The target was the phosphoribosylformylglycinamidine synthase subunit PurS from Actinomycetota.

Target sequence: MRVVVSITRKDGLSDPEGATTAKALRQLGYPVGEVHFGRTITLEVDAADAAAARAAATDMCTRLLANPVIEDFTVFVSEGEAVR

Starting nanobody, numbered sequentially along the chain: QVQLVESGGGLVQTGGSLRLSCAASGRTFSIKAIGWFRQAPGKEREFVSSIILRIGLTFYANSVKGRFTISRDNAKNTVYLQMNSLKAEDTAVYYCAALSPRGYVLDTPEDYAYWGQGTQVTVSS

Backbone model:
Amino acid sequence: MRVVVSITRKDGLSDPEGATTAKALRQLGYPVGEVHFGRTITLEVDAADAAAARAAATDMCTRLLANPVIEDFTVFVSEGEAVR
Amino acid sequence: QVQLVESGGGLVQTGGSLRLSCAASGRTFSIKAIGWFRQAPGKEREFVSSIILRIGLTFYANSVKGRFTISRDNAKNTVYLQMNSLKAEDTAVYYCAALSPRGYVLDTPEDYAYWGQGTQVTVSS
Repeated sequence: MRVVVSITRKDGLSDPEGATTAKALRQLGYPVGEVHFGRTITLEVDAADAAAARAAATDMCTRLLANPVIEDFTVFVSEGEAVR
Repeated sequence: QVQLVESGGGLVQTGGSLRLSCAASGRTFSIKAIGWFRQAPGKEREFVSSIILRIGLTFYANSVKGRFTISRDNAKNTVYLQMNSLKAEDTAVYYCAALSPRGYVLDTPEDYAYWGQGTQVTVSS
């Protein structure tokens, strides 16, 4: 099963990469507001059903893929193979 | 506490369109994601679509992909579901829901803490 994990900085915490990028864009003349960085991870999970895939992906996030102190994550299970 | 109110349901013929609205009020600053779910008579509540509010990333059930579009209006704390090319199979009560603070899984109802009352969508052939 294809799983999509979305990881972003927790609301209210500083985003130094975002702040630095916003400053650089304004110096280039672009009228931008806040810039926020995150990551999307797509992986195949070999599980008996979607519930098992969701549970495994959530566990992967809490144990490895996300830093629970500073990041939030979400999980989505795609029905069958996703279009590339 | 968050309150959600759906509107925009109704009766429409196959091939028609409807736009549902989900207005959020209360302590909305902590909502990570809004989802749409639907429940037909005798069936379990199923995932339709969701949006991660901070970044605008959208997700769709395969059965609605290409026909439905989820969007938001930041100024109004409102999420929309544009439903095009409606089929008889789309007949259901549609619910909007907000992901719980401890919820992570976008496509399971159990991770959503706040639910609207639902709006009926009926697609006649």

All structures and binding outcomes described here were predicted by computation rather than measured.

Per the model, the first round's substitutions, p.Leu106Asp and p.Thr108Gly, probably impaired recognition of the target. In the binder's CDR3, Leu106 had rested against target Thr74 and Phe76 and shared a backbone hydrogen bond with Val75, while Thr108 only grazed target Arg54. The variant could not be placed reliably, perhaps because a carboxylate suited that largely nonpolar surface poorly or because glycine loosened the loop. The starting design remained the reference, the best design so far.

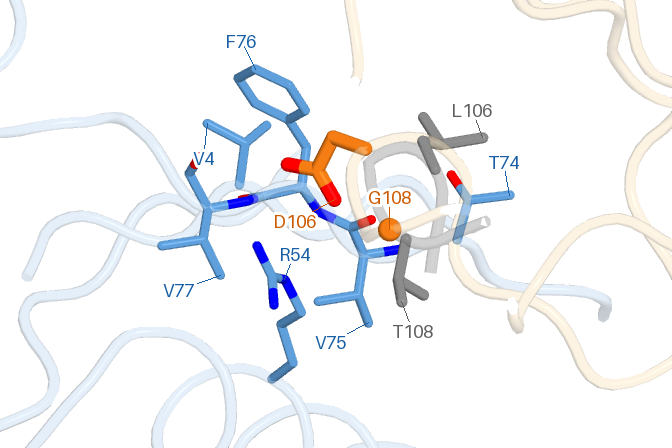
Substitutions p.Leu106Asp and p.Thr108Gly are laid onto the earlier pose near target Arg54, Thr74 and Phe76, with old side chains gray, new ones orange and target residues blue. Only one of the repeated predictions is pictured each time, with dashes for its possible hydrogen bonds; a bond that most other predictions lack is treated as absent in the text.

With p.Ile52Leu and p.Arg54Lys in round two, predicted binding improved. Both lay in CDR2. Leu52 settled against target Thr74, which isoleucine had only brushed. Binder Lys54 gave up arginine's hydrogen bond to target His36 but still leaned on that residue, kept the bond to the Arg9 backbone and added a salt bridge to Asp11. Closer packing or charge pairing could have helped, and both substitutions entered the reference.

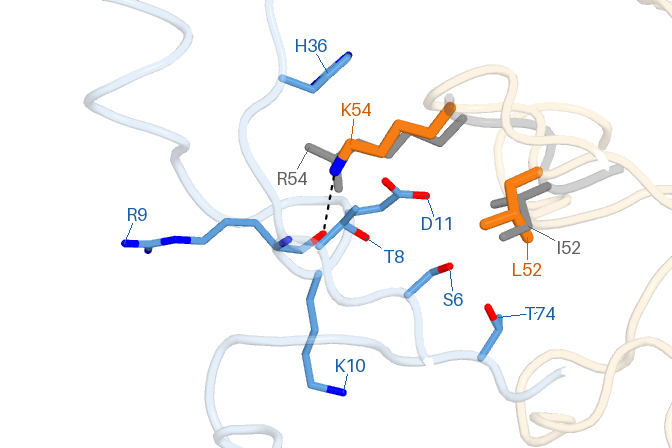
Substitutions p.Arg54Lys and p.Ile52Leu are shown with target Arg9, Asp11, His36 and Thr74.

Computed affinity following p.Leu99Tyr and p.Tyr104Ser in round three turned out much lower. In CDR3, Leu99 had made only glancing contact with target Thr74, whereas Tyr104 had lain against Phe73 and formed a backbone hydrogen bond with Val75. No dependable pose emerged. Loss of the aromatic ring was a plausible cause, although added bulk at position 99 could not be excluded. The reference stood.

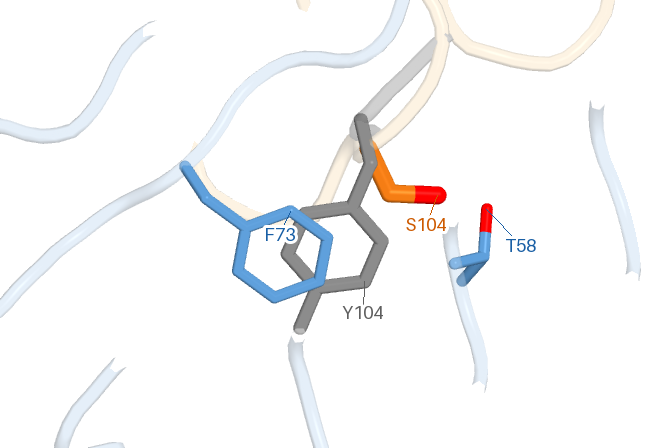
Substitution p.Tyr104Ser is shown beside target Thr58 and Phe73.

Round four brought p.Val105Tyr and p.Asp107Phe, which sharply lowered predicted affinity. Binder Val105 had touched Arg54 on the target's helix, and Asp107 had formed a salt bridge with that arginine while contacting Phe76. The model found no convincing arrangement for the variant. Two new rings may have crowded the site, and phenylalanine offered no polar group to the arginine. Neither substitution was kept.

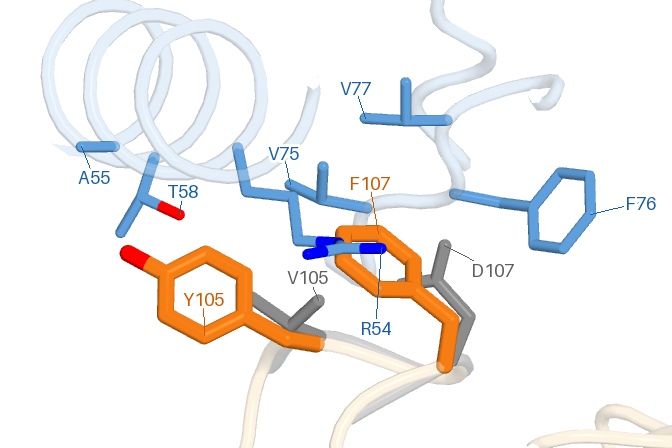
Substitutions p.Asp107Phe and p.Val105Tyr are laid onto the earlier pose near target Arg54, Thr58 and Phe76.

With p.Lys32Thr and p.Leu57Tyr in round five, the modelled hold of the binder on the target loosened. Position 32 in CDR1 skimmed target Asp72 before and after, as position 57 in CDR2 did Ser6 and Thr40. Binder Tyr104 even gained contact with target Thr58, so the contacts did not explain the decline. Removing a positive charge near Asp72 may have mattered. The reference was unchanged.

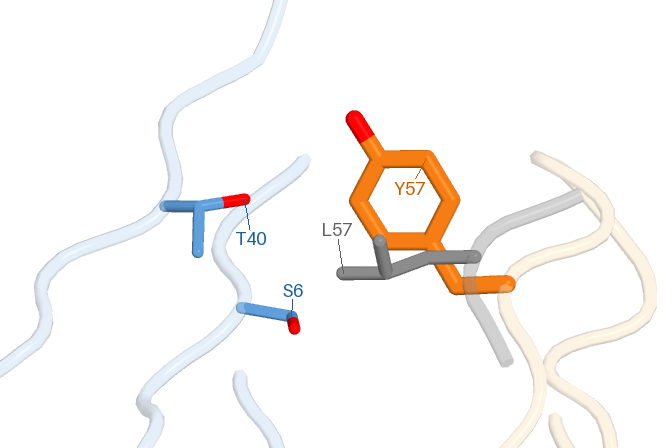
Substitution p.Leu57Tyr is shown beside target Ser6 and Thr40.

Per the model, p.Gly103Asn and p.Asp107Glu in round six probably enhanced recognition. Position 103 in CDR3 had no lasting target contact in either form. Glu107 preserved the salt bridge to target Arg54, packed against Arg54, Phe76 and Val77, and hydrogen-bonded to the Val77 backbone. Binder Lys32 and Tyr104 also rested on target Asp72 and Thr58, respectively. The extra methylene plausibly helped bridge helix and strand, though Asn103 may have shaped the loop. Both were carried forward.

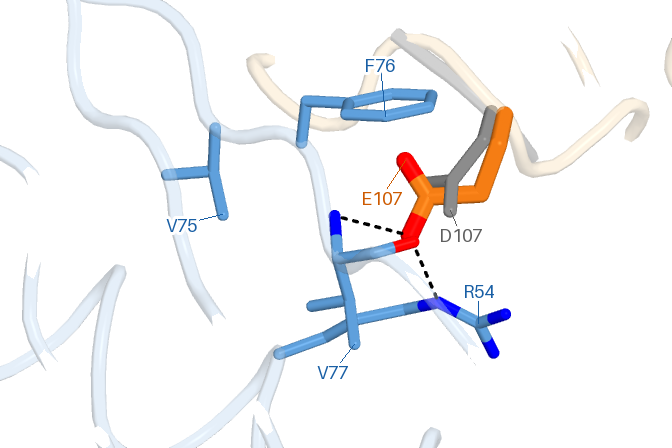
Substitution p.Asp107Glu is shown among target Arg54, Val75, Phe76 and Val77.

With p.Lys54Arg and p.Val105Thr in round seven, predicted binding weakened. The binder's restored arginine made the same contacts as lysine with target Arg9, Asp11 and His36, and Thr105 still met target Arg54. The losses lay elsewhere: binder Lys32 left target Asp72, and framework Asn62 lost a hydrogen bond to the target's Glu79 backbone. A small shift of the whole binder was possible, and the pair was discarded.

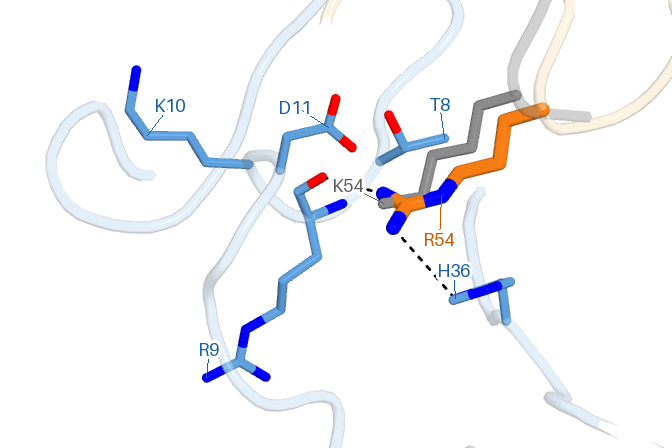
Substitution p.Lys54Arg is shown near target Arg9, Asp11 and His36.

Predicted affinity following p.Leu52Ile and p.Tyr104Leu in round eight fell steeply. Binder Ile52 merely brushed target Ser6 and Thr74. Leu104 retained the Phe73 contact and the backbone bond to Val75 but did not reach Thr58, and binder Lys32 slipped from target Asp72. Together with round three, this suggested that position 104 needed the reach of a ring, although neither round changed it alone. The reference stayed in place.

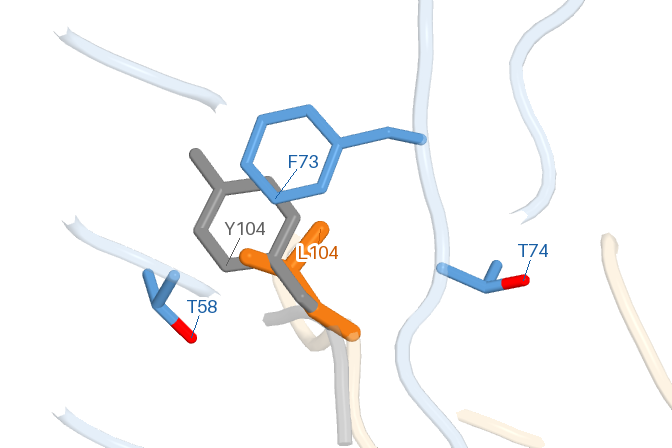
Substitution p.Tyr104Leu is shown with target Thr58, Phe73 and Thr74.

In round nine, p.Leu52Ala and p.Glu107Gln left computed affinity about the same. Binder Ala52 scarcely reached target Thr74. Gln107 lost the salt bridge to target Arg54 but kept glutamate's packing and its bond to the Val77 backbone. Binder Lys32 gained a salt bridge to target Asp72, while Lys54 and Ile55 stopped packing on target His36 and Thr8. Gains may have offset losses, or length may have counted for more than charge at position 107. Neither substitution was adopted.

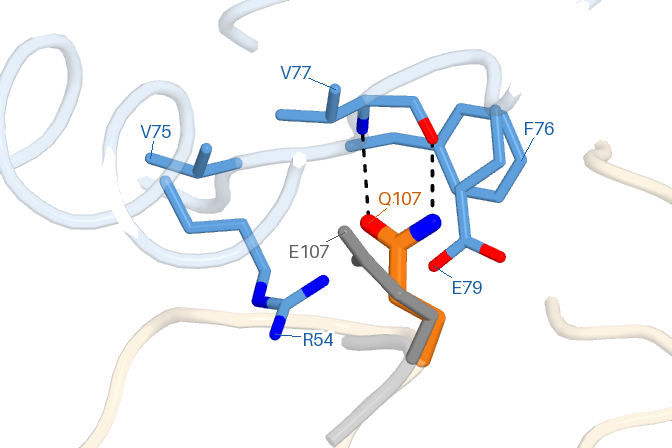
Substitution p.Glu107Gln is shown with target Arg54, Phe76 and Val77.

With p.Leu57Gln and p.Pro109Glu in round ten, the binder's predicted hold tightened. Leu57 had only skirted target Ser6 and Thr40, whereas Gln57 formed a hydrogen bond to Ser6. An amide seemed better matched to these hydroxyl-bearing strand residues than leucine or the tyrosine tried earlier. Position 109 in CDR3 stayed clear of the target, though an indirect contribution remained possible. This variant became the reference.

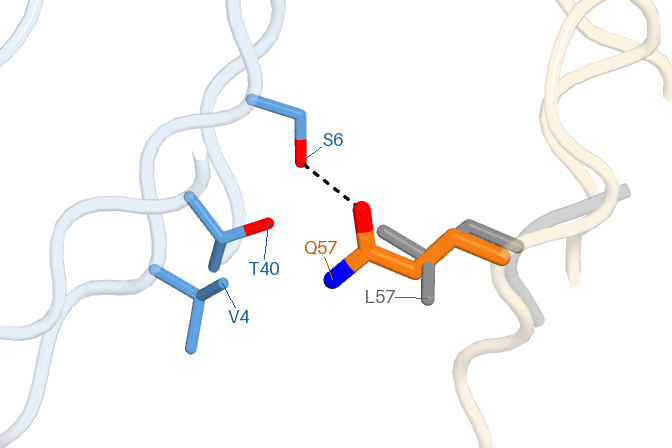
Substitution p.Leu57Gln is shown beside target Val4, Ser6 and Thr40.

Per the model, p.Val105Leu and p.Thr108Ala in round eleven probably impaired recognition. Binder Leu105 kept the contact with target Arg54 and added Val75, while Ala108 lost threonine's light touch on Arg54. The extra packing brought no net benefit, perhaps because the smaller residue at position 108 left the arginine less covered. Both substitutions were dropped.

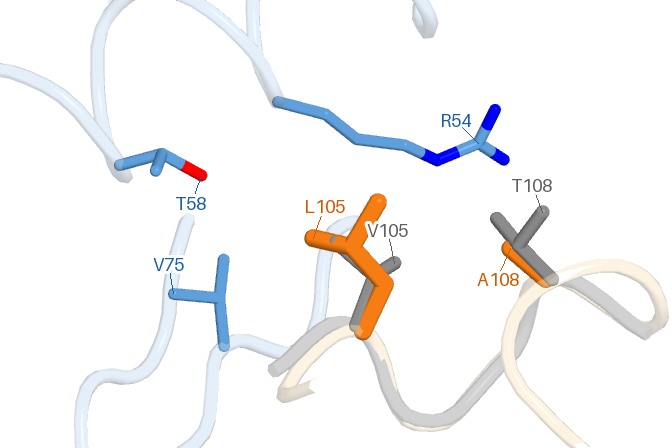
Substitutions p.Val105Leu and p.Thr108Ala are shown near target Arg54, Thr58 and Val75.

With p.Leu52Phe and p.Phe59Leu in round twelve, modelled binding weakened greatly. In CDR2, Leu52 had lain on target Thr74, and Phe59 had covered Val4 and Phe76. The variant had no trustworthy pose. A ring at position 52 may have been too bulky, or leucine at position 59 too small for the hydrophobic patch on the sheet. The reference was retained.

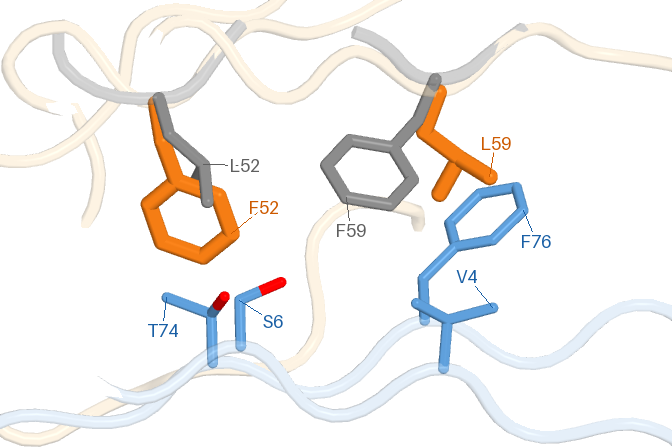
Substitutions p.Phe59Leu and p.Leu52Phe are laid onto the earlier pose over target Val4, Ser6, Thr74 and Phe76.

Computed affinity following p.Lys32Val and p.Val105Tyr in round thirteen turned out lower. Binder Val32 abandoned target Asp72 and only grazed Thr74. Tyr105 packed against target Arg54 and Val75 and hydrogen-bonded to Thr58. Since the tyrosine found room, the loss of a long, basic side chain near Asp72 seemed the likelier cause, echoing round five. The pair was not kept.

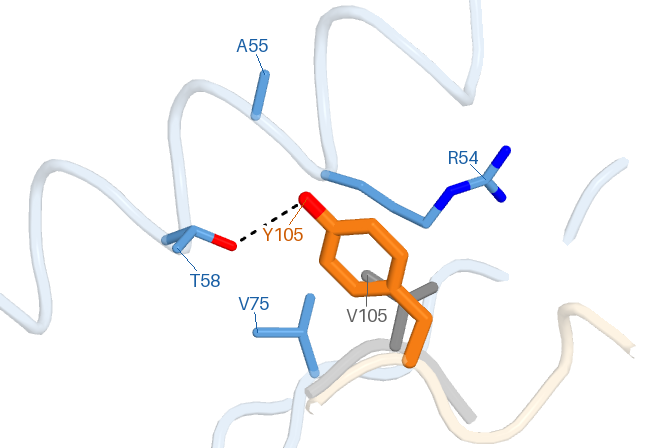
Substitution p.Val105Tyr is shown with target Arg54, Ala55, Thr58 and Val75.

Round fourteen combined p.Val105Tyr with p.Glu107Gln, which kept predicted affinity essentially unchanged. Binder Tyr105 lay against target Arg54, Thr58 and Val75, again hydrogen-bonding to Thr58. Gln107 lost contact with Arg54 but held on to Phe76 and Val77, including the backbone bond. Tyrosine was thus tolerable here, which pointed toward Phe107 in round four and Val32 in round thirteen as the likelier liabilities. The reference did not change.

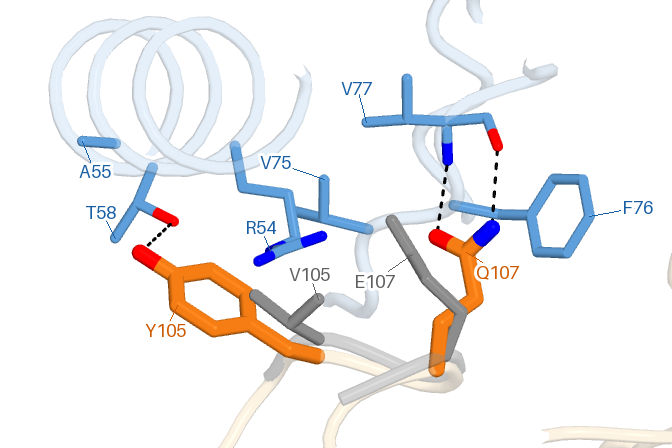
Substitutions p.Glu107Gln and p.Val105Tyr are shown among target Arg54, Thr58, Phe76 and Val77.

With p.Leu52Thr and p.Leu106Arg in round fifteen, the binder's modelled hold loosened markedly. Both leucines had pressed on target Thr74, with Leu106 also meeting Phe76 and bonding to the Val75 backbone. No pose could be assigned with confidence. Because a small residue at position 52 had been tolerated in round nine, the charge and size of Arg106 were the stronger suspects. Both substitutions were set aside.

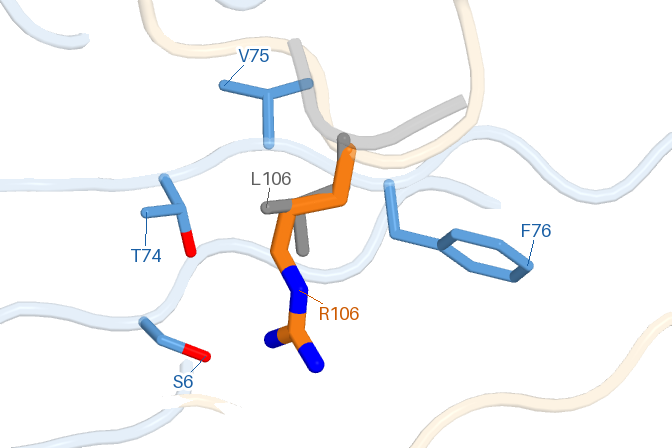
Substitution p.Leu106Arg is shown near target Ser6, Thr74, Val75 and Phe76.

Per the model, p.Lys32His and p.Leu106Trp in round sixteen probably caused a large loss of recognition. The substitutions replaced the binder's lysine at target Asp72 and its leucine over Thr74 and Phe76, and the complex could not be modelled reliably. Histidine is shorter than lysine and mostly neutral, while tryptophan, though hydrophobic, may have been too large to let the backbones pair. The reference remained.

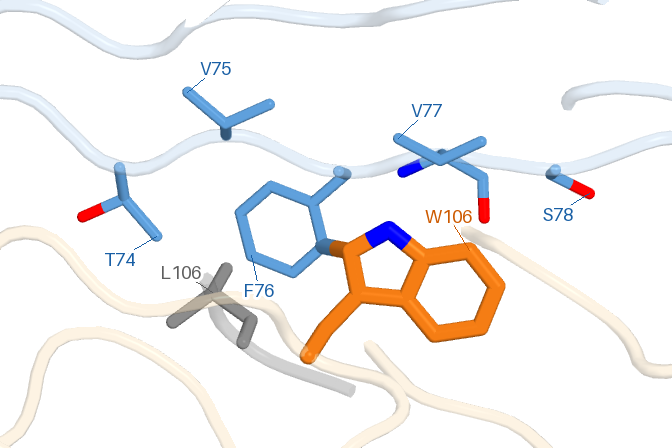
Substitution p.Leu106Trp is shown along target Thr74, Val75, Phe76 and Val77.

With p.Lys32Arg and p.Thr108Val in round seventeen, predicted binding improved. Binder Arg32 rested on target Asp72 as lysine had, preserving the positive charge. Val108 packed against target Arg54, which threonine had barely reached. Exchanging a hydroxyl for a methyl group plausibly suited the aliphatic stem of that arginine, although the two effects were not separated. Both substitutions joined the reference.

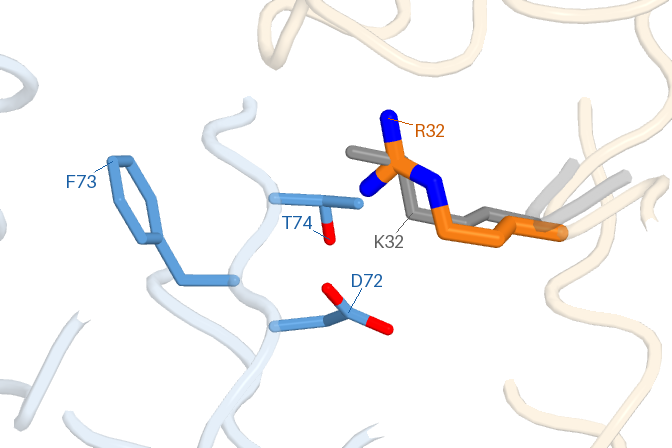
Substitution p.Lys32Arg is shown beside target Asp72, Phe73 and Thr74.

Predicted affinity following p.Arg32His and p.Leu106Met in round eighteen turned out far lower. Binder His32 made no sustained target contact, whereas Met106 reproduced leucine's contacts with target Thr74, Phe76 and the Val75 backbone. The visible loss was therefore at Asp72, though flexible methionine may also have fitted less snugly than leucine. Neither substitution was retained.

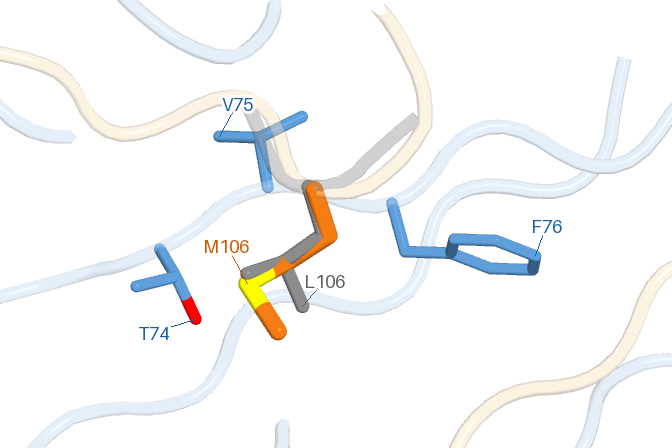
Substitution p.Leu106Met is shown with target Thr74, Val75 and Phe76.

The best design overall came from round seventeen and carried p.Lys32Arg, p.Ile52Leu, p.Arg54Lys, p.Leu57Gln, p.Gly103Asn, p.Asp107Glu, p.Thr108Val and p.Pro109Glu. It was predicted to bind far better than the starting nanobody, with moderate confidence in the modelled interface.

Final sequence: QVQLVESGGGLVQTGGSLRLSCAASGRTFSIRAIGWFRQAPGKEREFVSSILLKIGQTFYANSVKGRFTISRDNAKNTVYLQMNSLKAEDTAVYYCAALSPRNYVLEVEEDYAYWGQGTQVTVSS

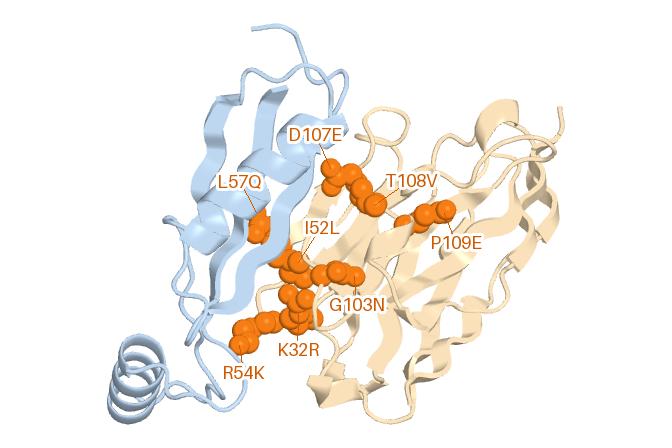
The final complex is shown with the target pale blue, the binder pale orange and the side chains that differ from the start as orange spheres.

Since substitutions always came in pairs, preferences at single positions remained inferences. The predictions favored a CDR3 whose backbone paired with target Val75, with Tyr104 spanning target Thr58 and Phe73, and Leu106 covering Thr74 and Phe76. Binder Phe47 and Phe59 added aromatic packing on target Phe76, while Leu52 and Ile55 met Thr74 and Thr8. Around target Arg54, the model preferred valine at binder positions 105 and 108 and a long polar residue at 107 that reached the Val77 backbone, with glutamine able to stand in for glutamate.

At the margins, the predictions favored a long basic residue at binder position 32 for target Asp72, lysine at 54 for Asp11 and the Arg9 backbone, and glutamine at 57 for Ser6. They disfavored variants that replaced Leu106, removed the ring at 59 or 104, put phenylalanine at 52 or 107, shrank position 108, or gave up the positive charge at 32.